A tryptophan, set in a strand edged with acidic residues, marks the site we are looking at on the BppU N-terminal domain-containing protein of Sphingobium jiangsuense. Our binder is a nanobody. Every structure here is computed, and every verdict on binding comes from a prediction of the interface, not a measurement.

The target: MRTERMDIRVYRNADYCEDWQLNDNIGAPIDLTGCTLDLKIRANAGQGSIVAAATIDLHDPENGIFTVTIDGASLSSVAGAGEIIRLAYDLRVTYPDGIQAIPVAGHIILTPGVTY

The starting nanobody: QVQLVESGGGLVQTGGSLRLSCAASGRTVSKDSFGWFRQAPGKEREFVSSILPFNDRTFYANSVKGRFTISRDNAKNTVYLQMNSLKAEDTAVYYCAASNSYFLAIRSASSYQYWGQGTQVTVSS

Backbone model:
Amino acid sequence: MRTERMDIRVYRNADYCEDWQLNDNIGAPIDLTGCTLDLKIRANAGQGSIVAAATIDLHDPENGIFTVTIDGASLSSVAGAGEIIRLAYDLRVTYPDGIQAIPVAGHIILTPGVTY
Amino acid sequence: QVQLVESGGGLVQTGGSLRLSCAASGRTVSKDSFGWFRQAPGKEREFVSSILPFNDRTFYANSVKGRFTISRDNAKNTVYLQMNSLKAEDTAVYYCAASNSYFLAIRSASSYQYWGQGTQVTVSS
Repeated sequence: MRTERMDIRVYRNADYCEDWQLNDNIGAPIDLTGCTLDLKIRANAGQGSIVAAATIDLHDPENGIFTVTIDGASLSSVAGAGEIIRLAYDLRVTYPDGIQAIPVAGHIILTPGVTY
Repeated sequence: QVQLVESGGGLVQTGGSLRLSCAASGRTVSKDSFGWFRQAPGKEREFVSSILPFNDRTFYANSVKGRFTISRDNAKNTVYLQMNSLKAEDTAVYYCAASNSYFLAIRSASSYQYWGQGTQVTVSS
């Protein structure tokens, strides 16, 4: 499983909630049955404390489909409220045999909101 | 070289139906994720529907559920959007999109690499 790079825009005054799908190299869905999925957000990759974690609902594991939710409130303490802030994230999949992969990585683009 | 060509748009009265077609070349509709997005004047492009490869799993925006049906014809290498019970708010340019990534944020336009030029749908009251 290769690592795709994708940035996620999150507004400070809203939640990110999307269905994601993982496919193999021929485009077939990956069976995630029995897997654990974990998405953590830090100021920099490999450094510091966890800023937040996404909630992952693995609602259709046989088809490699799950919902990723990043609660805007969980990022409310991040400094620079009037600025666009880049935070590092990755998604880690742990298979039933204990093997771990990072299929997706990138940055959270934390964007100031207007309605508050 | 990938080309997606939409057709089937036009003017229709409220309550009417249209079927949009997306003819694909350079990609196989049974092996890629295909989606329909739409953009009304002054608005951002929004997700309408998608169909996943292999298992024909489909997704719909809440605003179109029960009225629109996405399908594909592998023999014609074409994806369709059947639009029934059309409303004025369905007026937009409709775009076909495709993705071959190992990862797909299904409802996010940024997950799709290939786009058609669009077909206009206008729903008059």

Numbering is sequential along each chain, with no antibody scheme. CDR3 pairs backbone to backbone with the target's Asp19, Gln21 and Asn23, and lays Phe103 against the target's Trp20. CDR2 covers the target's Ile65 and nearby loops. Each variant is compared with the baseline, the best design so far.

We begin in CDR3, with histidine in place of Leu104, phenylalanine in place of Ile106 and histidine in place of Arg107. The first two originals pair with the target's backbone at Gln21 and Asp19, and the arginine forms a salt bridge with Asp19. The variant ranks far lower. No reliable pose emerges; losing the charge and crowding the strand may both contribute.

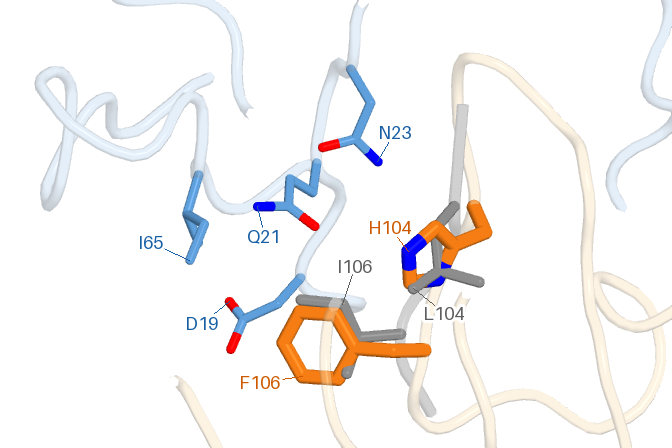
Phenylalanine in place of Ile106 and histidine in place of Leu104 near the target's Asp19 and Gln21, with old side chains gray, new ones orange and target residues blue. Each close-up shows one of several predicted models, with close polar atoms joined by dashes; the discussion ignores those that don't recur across predictions.

Now take valine in place of Phe54, tyrosine in place of Phe59 and leucine in place of Phe103. These rings touch, respectively, the target's Gly27 to Pro29, its Ile65, and its patch of Glu4, Met6, Trp20, Leu22 and Val104. The combination is predicted to be harmful. Its placement is uncertain, perhaps because smaller side chains cover less surface.

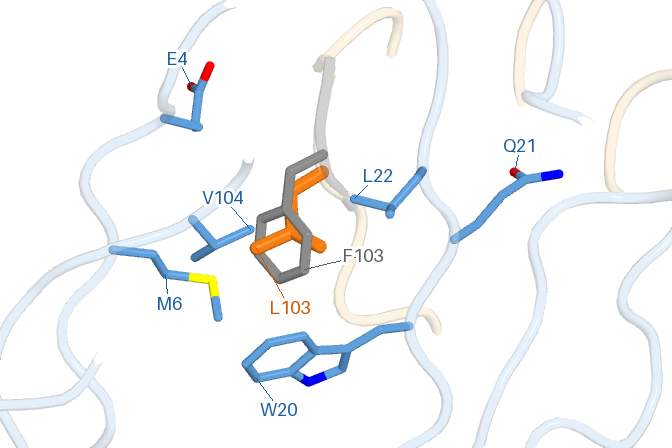
Leucine in place of Phe103, by the target's Met6, Trp20 and Val104.

Next come serine in place of Asn55, which hydrogen-bonds to the target's Asn63, and glutamate in place of Tyr102, which lies against the target's Arg2, Glu4, Asp24 and Asn25. This ranks higher and becomes the baseline. Ser55 only grazes Asn63, while Glu102 keeps a backbone bond to the target's Asn23 but brings like charge near Glu4. The contacts don't explain the gain.

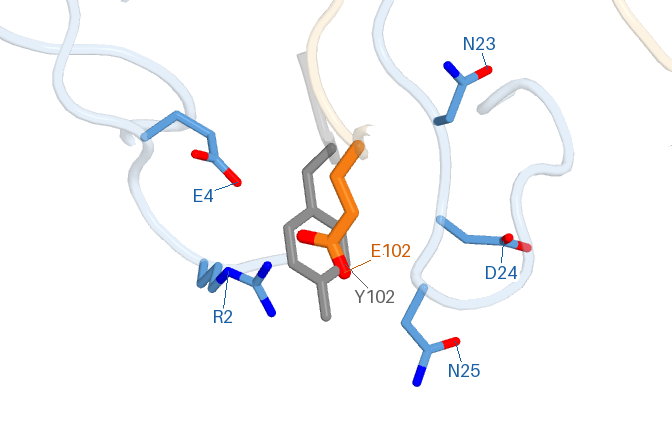
Glutamate in place of Tyr102, among the target's Arg2, Glu4 and Asn23.

What about tyrosine in place of Phe103, the ring against the target's Met6, Trp20 and Val104? This single replacement is predicted to be severely damaging. One added hydroxyl leaves no trustworthy pose, suggesting a snug, nonpolar spot.

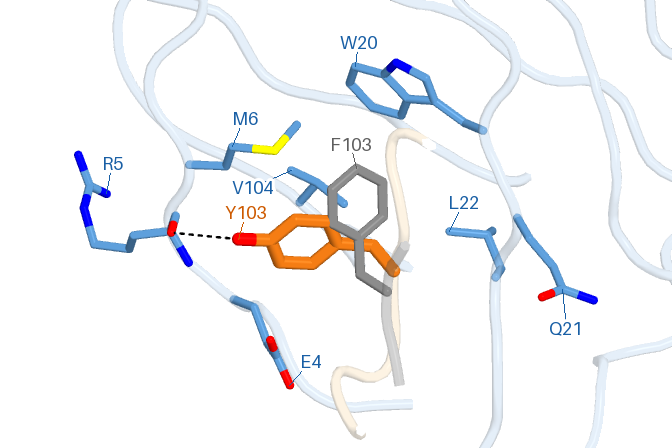
Tyrosine in place of Phe103, beside the target's Met6, Trp20 and Val104.

Consider tyrosine in place of both Leu52 and Arg57, with threonine in place of Arg107. The first two rest on the target's Ile65, and the arginines form salt bridges with its Asp60 and Asp19. The variant ranks much worse. It cannot be placed with confidence, plausibly because both charge pairs are gone.

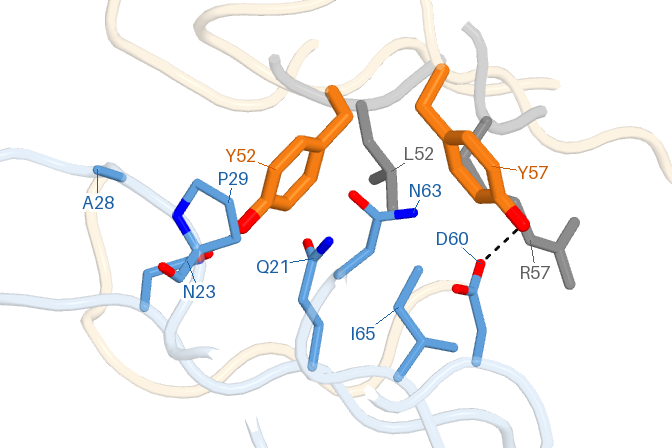
Tyrosines in place of Leu52 and Arg57, near the target's Asp60 and Ile65.

We turn to asparagine in place of Ser33, tyrosine in place of Phe54 and threonine in place of Asn100. Ser33 brushes the target's Gln21, Phe54 covers its Ala28 and Pro29, and Asn100 has no lasting contact. The modelled interaction gets stronger, so we keep all three. Tyr54 also reaches the target's Gly27, and the binder's Leu52 and Leu104 settle against Gln21. Broader packing may be the reason.

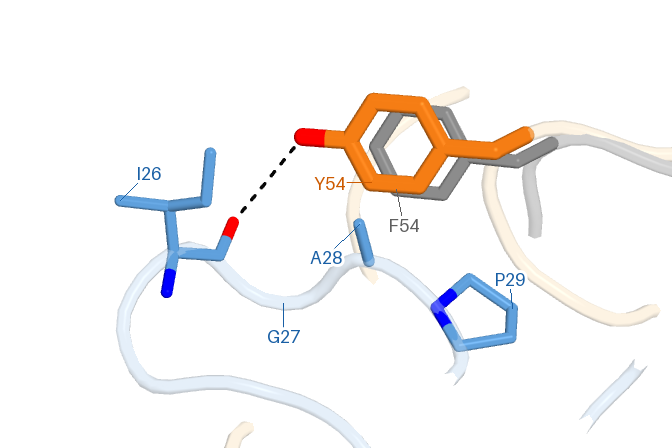
Tyrosine in place of Phe54, along the target's Gly27, Ala28 and Pro29.

The next variant has isoleucine in place of Phe59, valine in place of Ser101 and aspartate in place of Leu104. Phe59 lies on the target's Asp19 and Ile65, while the other two make backbone bonds to its Asn23 and Gln21. It ranks far lower, with no dependable pose. The lost ring, or added acid facing an acidic surface, could be responsible.

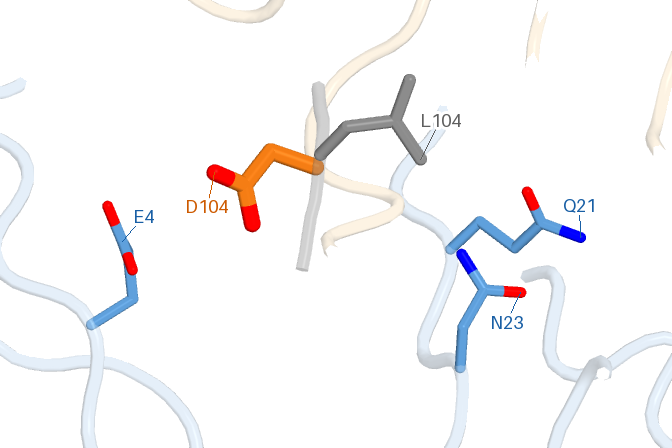
Aspartate in place of Leu104 near the target's Glu4, Gln21 and Asn23, with the variant laid onto the earlier design's pose.

Then there is glycine in place of Pro53, which just skims the target's Gly27 and Pro29. The replacement is predicted to be helpful and joins the baseline. Glycine hardly touches the target, but the binder's Ser55 now packs against the target's Asn63, while some contacts elsewhere lapse. A more flexible CDR2 may seat itself better.

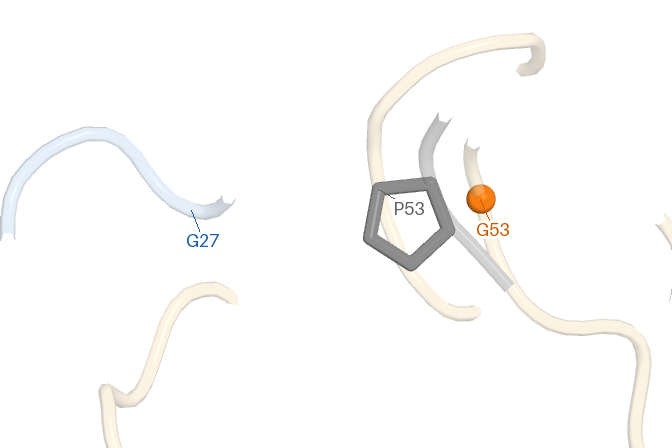
Glycine in place of Pro53, near the target's Gly27.

Try leucine in place of Tyr54, and histidine in place of both Ser55 and Arg107. The originals meet the target's Ala28 and Pro29, its Asn63, and its Glu18 and Asp19, respectively. The modelled interaction gets much weaker. His55 gains a hydrogen bond to Asn63, but Leu54 loses steady contact and His107 lacks the salt bridge. Those losses probably outweigh the gain.

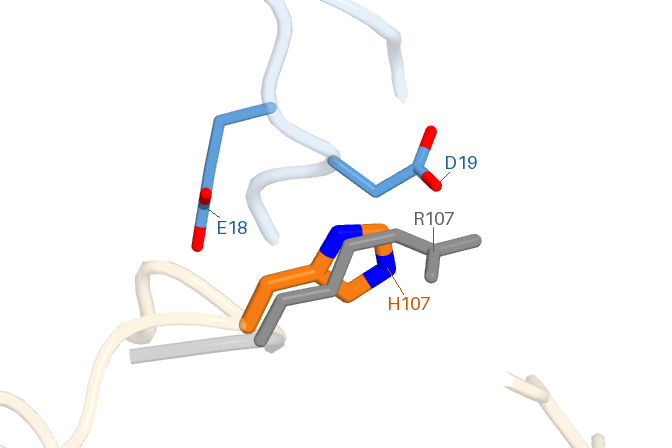
Histidine in place of Arg107, by the target's Glu18 and Asp19.

Here is histidine in place of Phe59, whose ring spans the target's Asp19 and Ile65. On its own, it is predicted to be very harmful. Histidine scarcely reaches either residue, so a smaller, polar ring seems a poor cover for this surface.

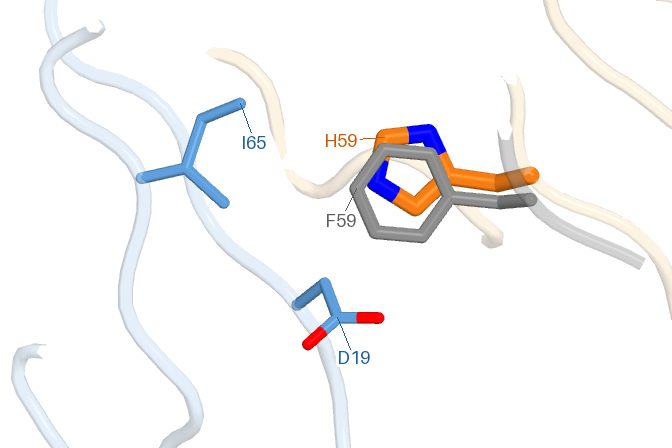
Histidine in place of Phe59, opposite the target's Asp19 and Ile65.

Now we have isoleucine in place of Asp32, valine in place of Phe34 and leucine in place of Ser101. Only Ser101 holds a steady contact, through its backbone to the target's Asn23. The set is predicted to be advantageous and is carried forward. Leu101 keeps that bond, and the other two still make no steady contact. Elsewhere, the binder's Arg27 bonds to the backbone of the target's Ile26, and the backbone of Ile106 to the target's Glu18, hinting at an indirect effect on loop shape.

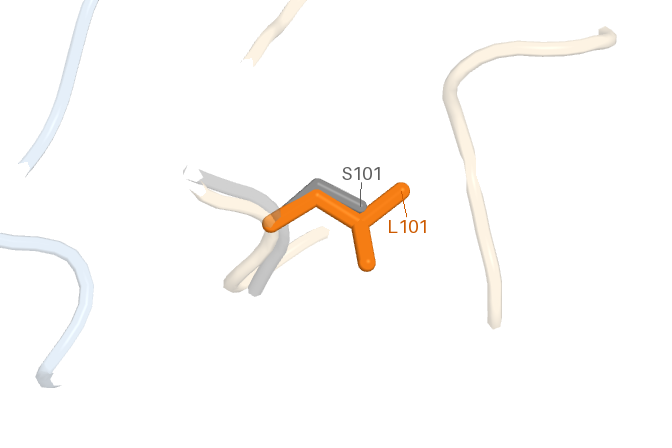
Leucine in place of Ser101, with no target residue close enough to draw.

Take arginine in place of Gly53, which grazes the target's Pro29, and glutamate in place of Ile106, which pairs with and packs against the target's Asp19. This ranks far worse. No convincing pose is found; glutamate may be repelled by the acidic strand, or arginine may crowd CDR2.

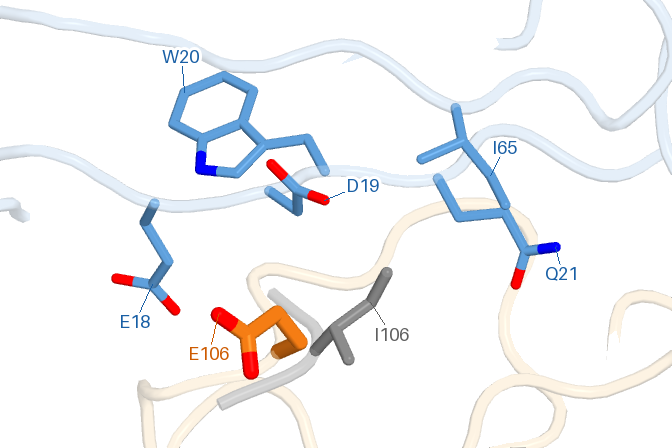
Glutamate in place of Ile106, near the target's Glu18 and Asp19.

Three neighbours change together: threonine in place of Glu102, glutamine in place of Phe103 and histidine in place of Leu104. The outer two pair with the target's Asn23 and Gln21, and the ring sits on its Met6 and Trp20. The modelled interaction weakens sharply. The pairing survives and new hydrogen bonds form, but Gln103 leaves Met6 and Trp20. Polar bonds apparently cannot make up for that packing.

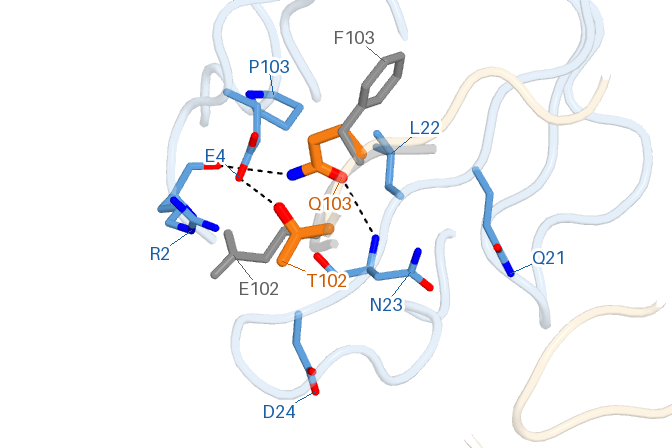
Glutamine in place of Phe103 and threonine in place of Glu102, near the target's Arg2, Glu4 and Leu22.

Next are aspartate in place of Asn33, phenylalanine in place of Leu101 and arginine in place of Glu102. Asn33 brushes the target's Gln21 and Asn23, Leu101 bonds to Asn23, and Glu102 bonds to the backbone of the target's Arg2. The result ranks much lower. Arg102 gains a salt bridge with the target's Glu4 but sits near the like charge of Arg2, and the binder's Arg27 loses its bond. Either could matter.

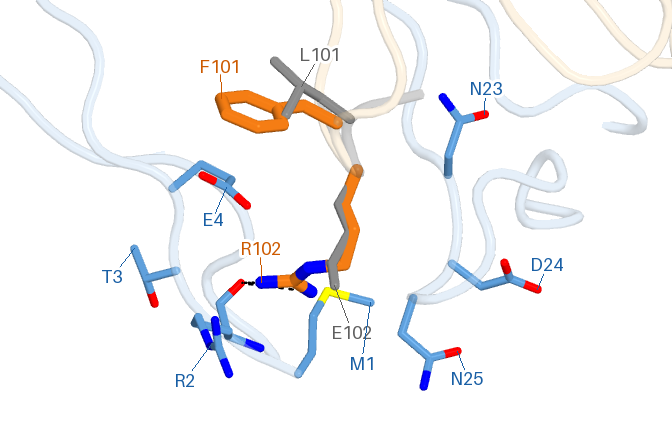
Arginine in place of Glu102 and phenylalanine in place of Leu101, near the target's Arg2, Glu4 and Asn23.

Consider threonine in place of Asn33, and arginine in place of both Leu104 and Ala105. Asn33 skims the target's Gln21 and Asn23, Leu104 pairs with Gln21, and Ala105 touches the target's Glu18. These are predicted to be tolerated, ranking about level, and the baseline stays. Arg104 adds a hydrogen bond to Gln21 and Arg105 a salt bridge with Glu18, perhaps offset by lost CDR2 packing.

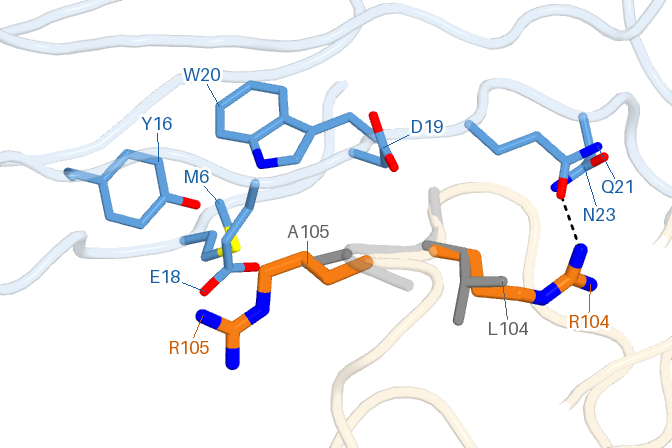
Arginines in place of Ala105 and Leu104, by the target's Glu18 and Gln21.

Now come aspartate in place of Ser55, threonine in place of Ile106 and tryptophan in place of Ser108. The originals touch the target's Asn63, its Glu18 and Asp19, and, faintly, Glu18. The variant is predicted to be highly damaging. Its pose is unresolved, and added charge, reduced packing or extra bulk could each be at fault.

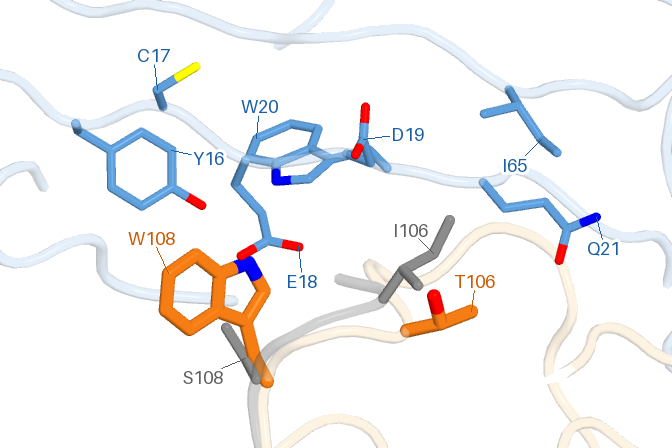
Threonine in place of Ile106 and tryptophan in place of Ser108 near the target's Glu18 and Asp19, with the variant laid onto the earlier design's pose.

The best design overall therefore carries Ile32, Asn33, Val34, Gly53, Tyr54, Ser55, Thr100, Leu101 and Glu102. It ranks far higher than the start, with a confidently predicted interface.

Its sequence: QVQLVESGGGLVQTGGSLRLSCAASGRTVSKINVGWFRQAPGKEREFVSSILGYSDRTFYANSVKGRFTISRDNAKNTVYLQMNSLKAEDTAVYYCAASTLEFLAIRSASSYQYWGQGTQVTVSS

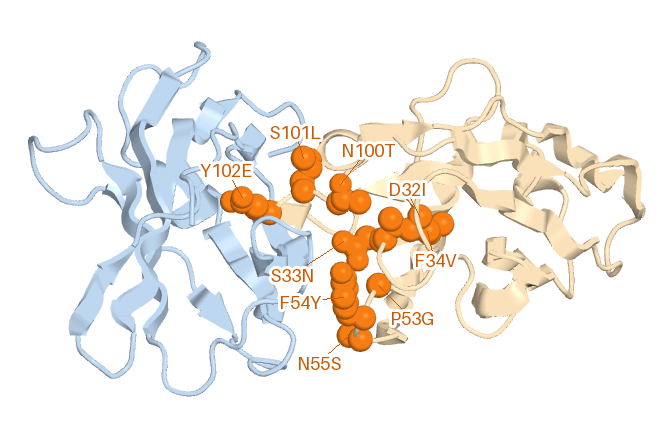
The final complex, with the target pale blue, the binder pale orange and side chains that differ from the start as orange spheres.

So what does this target want? The predictions favor a CDR3 backbone paired along the target's Glu18 to Asn23, and two binder phenylalanines: Phe103 on the target's Met6, Trp20 and Val104, and Phe59 on its Asp19 and Ile65. Even tyrosine at the first or histidine at the second is costly. In CDR2 they also favor glycine at 53.

Less certainly, because these replacements came in groups, they favor an aromatic ring at binder position 54, isoleucine at 106, and arginines at 57 and 107 facing the target's Asp60 and Asp19. Arginine is tolerated at 104 and 105, whereas acids at 104 or 106 appear only in poorly ranked variants. Above all, the predictions argue against trading nonpolar packing for extra polar bonds.